# Tuning a minibinder against a bacterial toxin

The target is a bacterial toxin, or possibly one domain of it. Its binding site spans charged helices, nonpolar strand residues and the loops nearby.

Target sequence: MKYEWDSEKNEWLKEERGISFEKILFHLARGDVWKLTDHPDQENYPGQRIYFVVVEDYIYLVPHVVEKDDIFLKTIIPSRKATQAYKKEQEG

The starting design, a helical minibinder of 66 residues: QSPAERYLKAAEGFDDDERELFLFWVDDYVMENPELVQKAKDQGVDVRDADELAEFIKEELRKALQ

Co-folded model of the target and the binder:
């Protein structure tokens, strides 16, 4: 499988959010995935799923599309709610 | 109905799935409208916090759709 992304989106994420697809890929390769879910709107986004990637004890939502051997990463969204749920699960 | 109107209605529902849809949509929207990120920063919004940014964008869309 190959990971791909939009380079302009990646630069925006670095500038505005301090995170990059390269950093996500590093954690994906380590298996730092808390869970994987389907995109909740399969009617408009068929086949799209979401990695919940752990980066420094924080959860980033990474929607992506899989076609054969390619994975296209759409964006990286830090989630306070997912992080709280993740940390709560780790305590219990 | 435009994508913005659809996602704004979904965000008003407040269930977890609808909120995630809005967060994903907001991410693309602000990239196409960088002046809104600067406006959020000028108003003290923490734009690195996806939830805070999404709430700001939700209010901007309401104003624009009036």
């Amino acid at each position: 499988m190959k990971y791909e992304w939009d380079s302009e989106k990646n630069e925006w994420l670095k500038e505005e959010r301090g995170i990059s697809f390269e950093k996500i890929l590093f954690h994906l390769a380590r298996g730092d995935v808390w869970k994987l879910t389907d995109h909740p709107d399969q009617e408009n986004y068929p086949g799209q799923r979401i990695y919940f990637v752990v980066v420094e004890d924080y959860i980033y939502l990474v929607p992506h599309v899989v076609e054969k051997d390619d994975i296209f990463l759409k964006t990286i969204i830090p989630s306070r709610k997912a992080t709280q749920a993740y940390k709560k699960e780790q305590e219990g | 109905q435009s994508p913005a109107e659809r996602y704004l209605k979904a965000a008003e529902g407040f269930d977890d799935d609808e909120r995630e849809l809005f967060l994903f949509w907001v991410d693309d929207y602000v990239m196409e409208n960088p002046e809104l990120v600067q406006k959020a920063k000028d108003q003290g919004v923490d734009v690195r916090d996806a939830d805070e940014l999404a709430e700001f964008i939700k209010e901007e869309l309401r104003k624009a759709l009036q």

Every structure and binding verdict here comes from computation, with nothing measured in the lab. Each trial adds a pair of mutations to the parent, meaning the best design so far, and is judged against it.

## Asp27Gln and Met31Asn

Both positions lie on binder helix 2. Asp27 forms salt bridges with the target's Lys9 and Arg17 and hydrogen-bonds to its Thr75, while Met31 rests against target Glu8, Lys9 and Trp12.

In this binder, the pair reduces predicted binding. No reliable pose emerges, but giving up both a complementary charge and a nonpolar contact is a plausible cost.

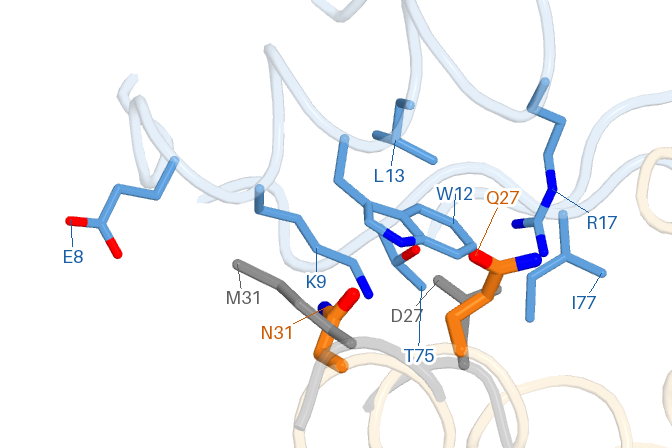
Asp27Gln and Met31Asn overlaid on the parent's pose, with old side chains gray, new ones orange and target residues, including Lys9, Trp12 and Arg17, blue. In every panel, a dashed line is a polar contact in that particular model; the discussion ignores those that don't recur across predictions.

## Leu23Pro and Asp49Ser

Leu23, on binder helix 2, touches target Ile77, and the binder's loop residue Asp49 pairs with target Arg80.

The predictions make this a likely setback. The variant's placement is uncertain, though proline may distort the helix and serine cannot keep a salt bridge.

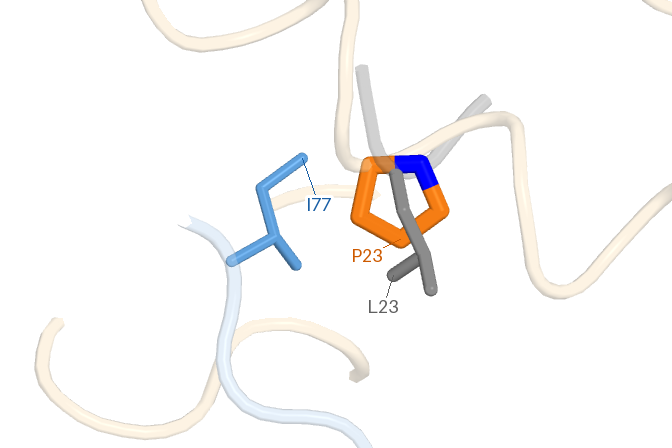
Leu23Pro beside target Ile77.

## Asp17Phe and Met31Leu

On binder helix 2, Asp17 meets target Pro40, while Met31 lies against target Glu8, Lys9 and Trp12.

If these mutations are made, the binder is expected to bind worse. Without a trustworthy pose, the contacts cannot say why.

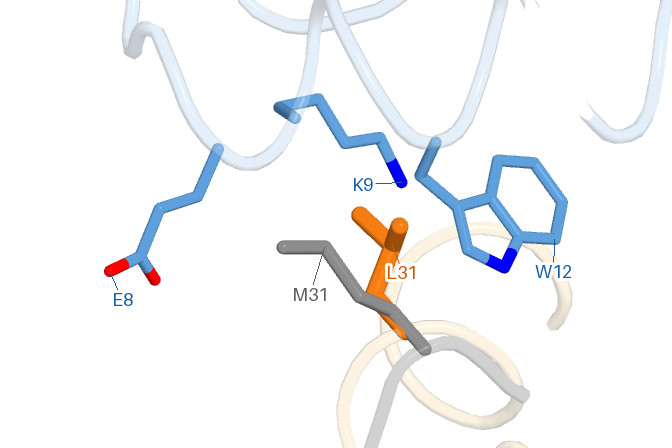
Met31Leu overlaid on the parent's pose near target Glu8, Lys9 and Trp12.

## Met31Tyr and Asp51Glu

Binder Met31 changes again beside target Trp12, this time with Asp51, which only grazes target Arg80 and Lys81 from helix 4.

Here's my read: probably a gain in predicted affinity, and both mutations carry forward. Tyr31 lies against target Lys9 and Trp12. Glu51 contacts target Ser79 and Arg80 and hydrogen-bonds to the backbone of Arg80 and Lys81. Glutamate's extra carbon may supply the reach, while tyrosine offers tryptophan an aromatic partner. Either or both could be responsible.

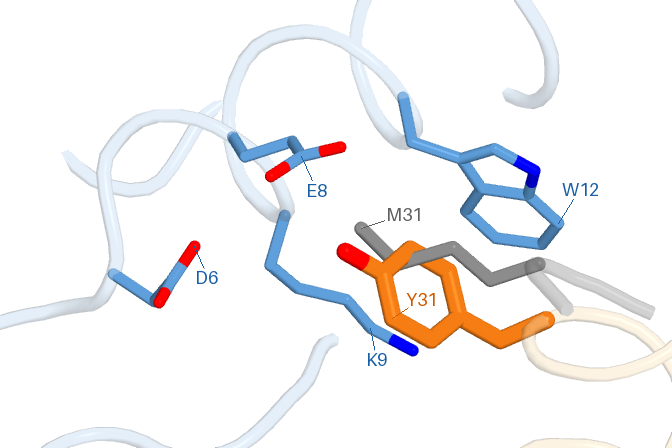
Met31Tyr with target Glu8, Lys9 and Trp12.

## Glu51Leu and Glu52Asp

On binder helix 4, Glu51 holds the target backbone at Arg80 and Lys81, and its neighbor Glu52 just brushes that arginine.

In this binder, the pair sharply reduces predicted binding. The pose is unresolved, but leucine's side chain cannot accept hydrogen bonds, so losing that hold is a reasonable suspect.

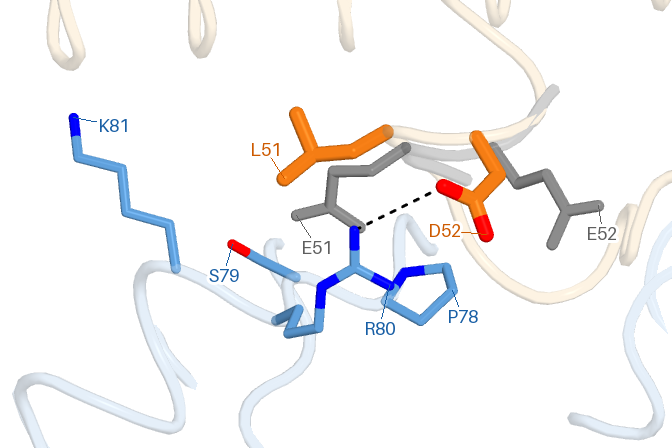
Glu51Leu and Glu52Asp near target Ser79, Arg80 and Lys81.

## Tyr31Ile and Lys41Glu

Binder Tyr31 sits against target Lys9 and Trp12, and Lys41, on binder helix 3, forms a salt bridge with target Glu16.

By the computed result, this is likely a large setback. There is no dependable pose to inspect. The charge reversal may repel Glu16, and branched isoleucine may be a poor substitute for a flat ring.

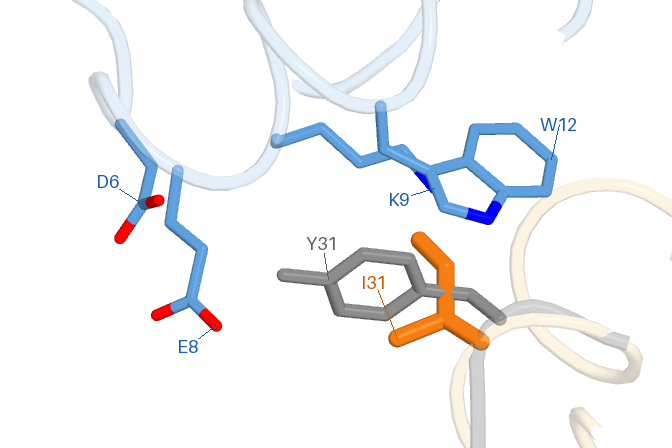
Tyr31Ile overlaid on the parent's pose by target Lys9 and Trp12.

## Glu20Met and Trp25Phe

On the parent's helix 2, Glu20 has no consistent partner and Trp25 hardly reaches target Tyr45.

With these mutations, the binder is predicted to bind better, making this the new parent. Met20 settles against target Pro40, while Phe25 makes no lasting contact. Binder Ala50 also gains a backbone-to-backbone hydrogen bond with target Pro78, although binder Asp16 loses its salt bridge to target Lys81. A flexible, nonpolar methionine plausibly suits the proline ring better than a charge does.

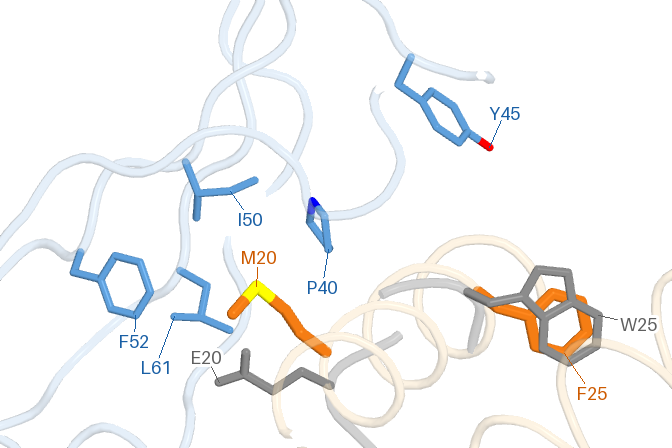
Glu20Met and Trp25Phe with target Pro40, Tyr45, Ile50, Phe52 and Leu61.

## Val30Leu and Arg48Phe

Val30, on binder helix 2, touches target Trp12. From a binder loop, Arg48 lies along target Arg17 and hydrogen-bonds to the backbone of target Glu16.

My read is a probable loss in predicted affinity. Leu30 still meets Trp12, but Phe48 shifts to target Pro78. That nonpolar contact may not repay the missing hydrogen bond.

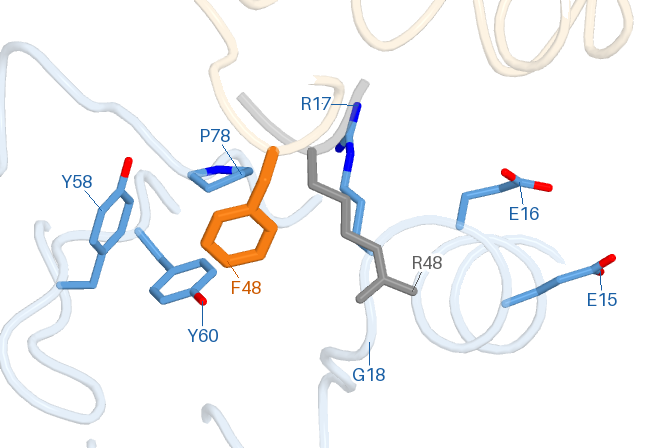
Arg48Phe among target Glu16, Arg17 and Pro78.

## Phe24Met and Asp27Ala

Phe24, on binder helix 2, covers a largely nonpolar target patch: His39, Pro40, Ile50, Leu61, Pro63 and Ile77. Binder Asp27 links target Lys9, Arg17 and Thr75.

Here the mutations greatly weaken modelled binding. Met24 keeps much of the patch, whereas Ala27 retains only a contact with Ile77. The vanished salt bridges and hydrogen bond look like the larger cost, though the pairing leaves that unproven.

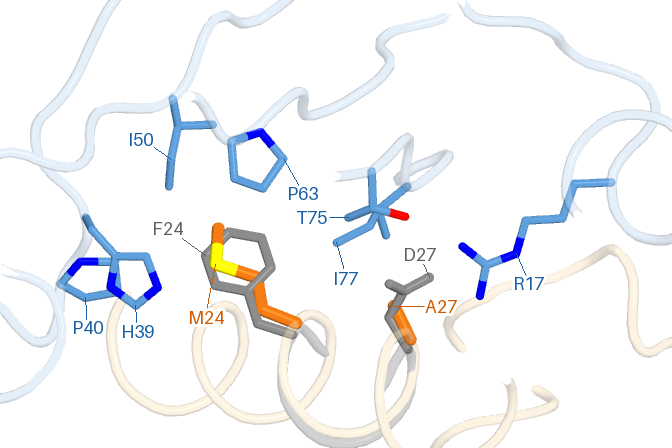
Phe24Met and Asp27Ala with target Arg17, His39, Thr75 and Ile77.

## Phe24Tyr and Glu51Gly

Binder Phe24 occupies the same patch, while binder Glu51 hydrogen-bonds to target Ser79 and the backbone of Arg80 and Lys81.

This pair is likely a major setback for computed binding. Tyr24 keeps most of the old ring's contacts, but Gly51 lets go of the target. Losing glutamate's hydrogen bonds probably hurts, and glycine may also loosen helix 4. A hydroxyl in the nonpolar patch could add to the penalty.

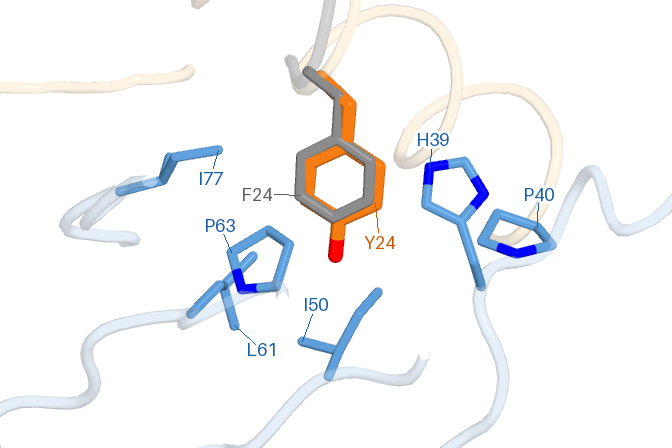
Phe24Tyr against target His39, Pro40, Ile50 and Pro63.

## Phe24Asp and Glu52Asp

Binder Phe24 rests on the patch around target Ile50, and binder Glu52 skims target Arg80.

If both become aspartate, the binder is expected to hold the target less well. Asp24 hydrogen-bonds to target His39 and pairs with target Lys74, while Asp52 bridges to Arg80. These new polar links apparently fail to make up for uncovering the nonpolar surface.

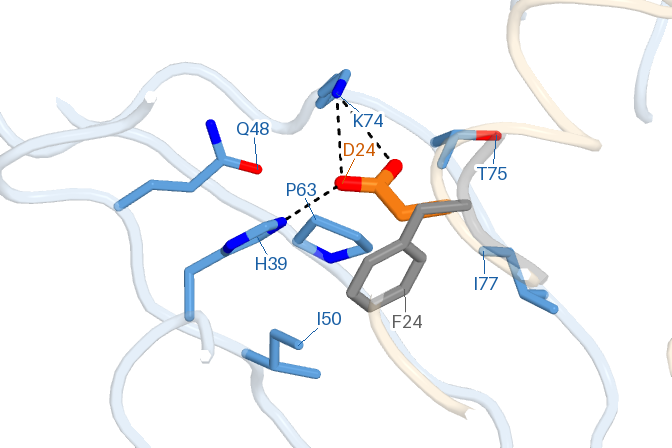
Phe24Asp near target His39, Ile50 and Lys74.

## Phe24Glu and Tyr31Met

This trial replaces two binder rings: Phe24 on the nonpolar patch, and Tyr31 against target Lys9 and Trp12.

My read here is probably a steep drop in predicted affinity. Glu24 trades the patch for polar bonds to target His39 and Lys74, as aspartate does. Met31 keeps tyrosine's partners, but binder Ala50 loses its backbone bond to target Pro78. Charge again seems ill suited to position 24, though the change at 31 may contribute.

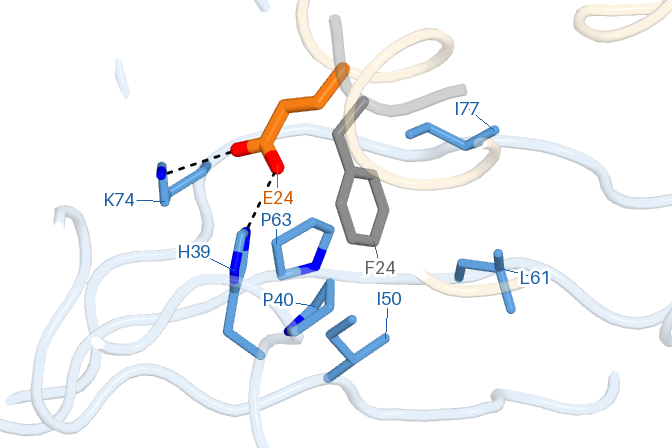
Phe24Glu with target His39, Ile50, Lys74 and Ile77.

## Glu32Gln and Val37Leu

Glu32, on binder helix 2, has no regular contact with the target. Val37, on binder helix 3, only just reaches target Trp12 and Glu16.

In this binder, the pair boosts predicted binding, and both mutations join the parent. Leu37 now nestles against Trp12 and Glu16, suggesting that the longer side chain closes a gap. Gln32 stays out of contact, though removing a charge could matter indirectly.

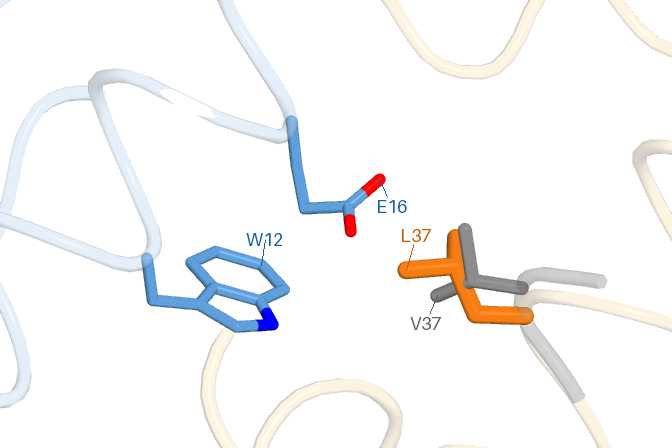
Val37Leu beside target Trp12 and Glu16.

## Gly13Ser and Phe24Leu

Gly13 sits in a binder loop without a stable target partner. Binder Phe24 still spreads across the patch that includes target His39, Pro40 and Ile50.

The prediction says this is likely an improvement, so both are kept. Leu24 touches only target His39, Pro40 and Pro63, while binder Met20 now reaches target Leu61. Leucine may preserve the nonpolar character while leaving room for methionine. Ser13 gains no contact that would reveal its role.

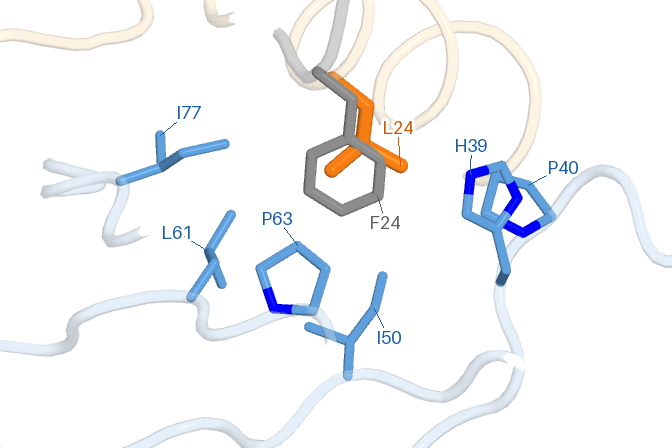
Phe24Leu among target His39, Pro40, Leu61 and Pro63.

## Asp27Ala and Tyr31Phe

Binder Asp27 bonds with target Lys9, Arg17 and Thr75, and a helical turn away, Tyr31 leans on target Lys9 and Trp12.

If these changes are made, predicted binding becomes far worse. Phe31 keeps the same partners, but Ala27 is left touching only target Ile77. That points toward the aspartate's polar network, without excluding a role for the tyrosine hydroxyl.

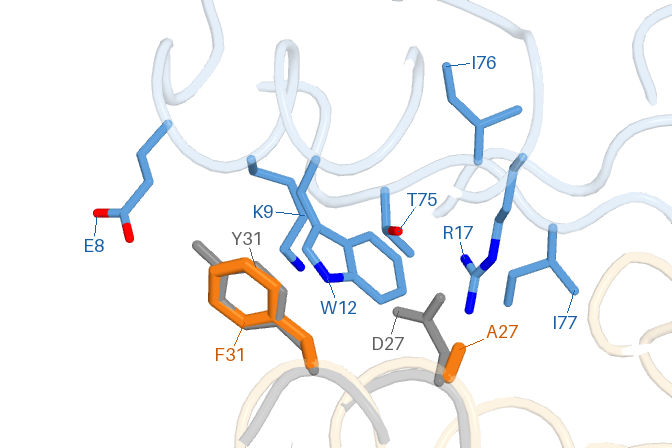
Asp27Ala and Tyr31Phe with target Lys9, Trp12, Arg17 and Thr75.

## Ala4Leu and Arg19Gln

Ala4, on binder helix 1, makes no sustained target contact. Arg19, on binder helix 2, sits near target Lys81, which is also positively charged.

I read this as a probable gain in computed affinity, and the variant becomes the parent. Neither new side chain engages the target consistently, though binder Leu24 picks up target Ile50. Relief of charge repulsion is a plausible explanation, since a mutation can help without forming a bond.

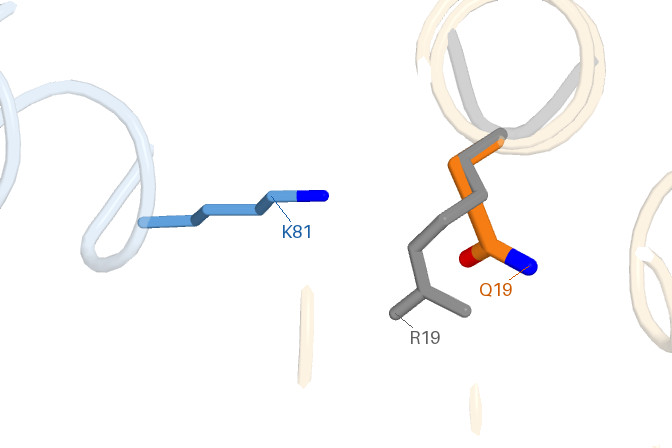
Arg19Gln near target Lys81.

## Leu24Ala and Asp27Ala

Binder Leu24 contacts target His39, Pro40 and Ile50, while binder Asp27 maintains its network with target Lys9, Arg17 and Thr75.

In this binder, the alanines cut modelled binding severely. Ala24 scarcely reaches the target, and binder Met20 slips off target Leu61. Position 27 touches target Ile77 and makes a backbone hydrogen bond to Arg17, but its salt bridges are gone. Nonpolar fit and charge pairing probably both suffer.

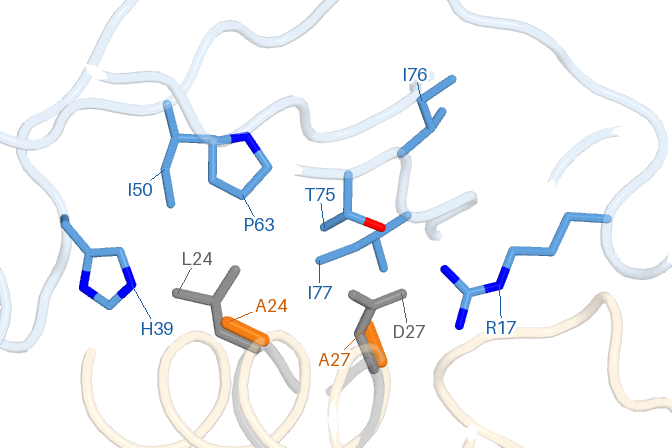
Leu24Ala and Asp27Ala with target Arg17, His39, Ile50 and Ile77.

## Leu37Trp and Asp49Glu

Binder Leu37 lies against target Trp12 and Glu16, and binder Asp49 forms a salt bridge with target Arg80.

This is likely a large setback in predicted binding, so the parent stays. Trp37 adds a hydrogen bond to Glu16, but binder Val30 loses touch with Trp12. Glu49 swaps the salt bridge for hydrogen bonds to target Tyr58 and the Arg80 backbone, while binder Glu52 takes over the charge pairing. Crowding by the larger side chains is possible, but the contacts do not clearly explain so large a drop.

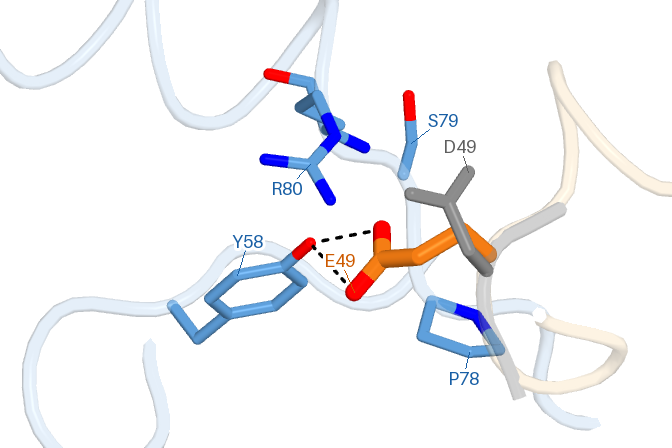
Asp49Glu near target Tyr58 and Arg80.

## What this target wants

The best design carries Ala4Leu, Gly13Ser, Arg19Gln, Glu20Met, Phe24Leu, Trp25Phe, Met31Tyr, Glu32Gln, Val37Leu and Asp51Glu. It is predicted to bind far better than the start, with a confidently modelled interface.

Final sequence: QSPLERYLKAAESFDDDEQMLFLLFVDDYVYQNPELLQKAKDQGVDVRDAEELAEFIKEELRKALQ

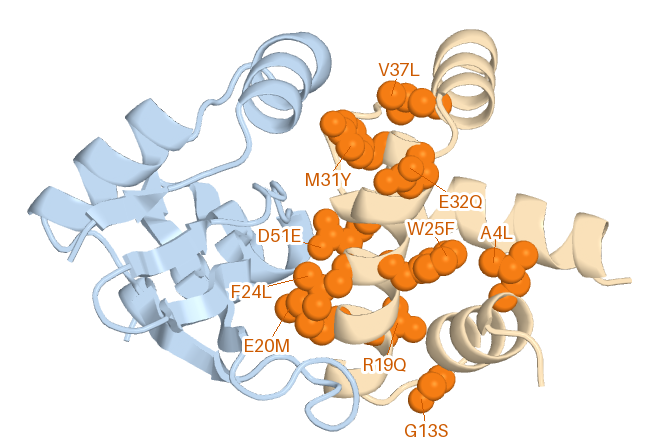
The final complex, with the target pale blue, the binder pale orange and side chains that differ from the start as orange spheres.

Because the mutations come in pairs, preferences at single positions are inferences. On binder helix 2, the predictions favor nonpolar Met20 and Leu24 over the target patch around Pro40, Ile50 and Leu61. Next to them, they favor a negative Asp27 to join target Lys9, Arg17 and Thr75. Every variant that replaces this aspartate fares worse.

Around target Trp12, they favor an aromatic Tyr31 and moderately sized Val30 and Leu37 on the binder, with positive Lys41 and Arg48 engaging target Glu16. Along the target's stretch from Pro78 to Lys81, they favor a salt bridge from binder Asp49, a backbone hydrogen bond from Ala50, and a Glu51 long enough to reach the target's backbone.

The predictions argue against charged or tiny residues at binder position 24, proline within helix 2, and side chains at 51 that cannot hydrogen-bond. They also favor keeping like charges apart, with no acid at binder position 41 facing target Glu16 and no positive charge at binder position 19 beside target Lys81.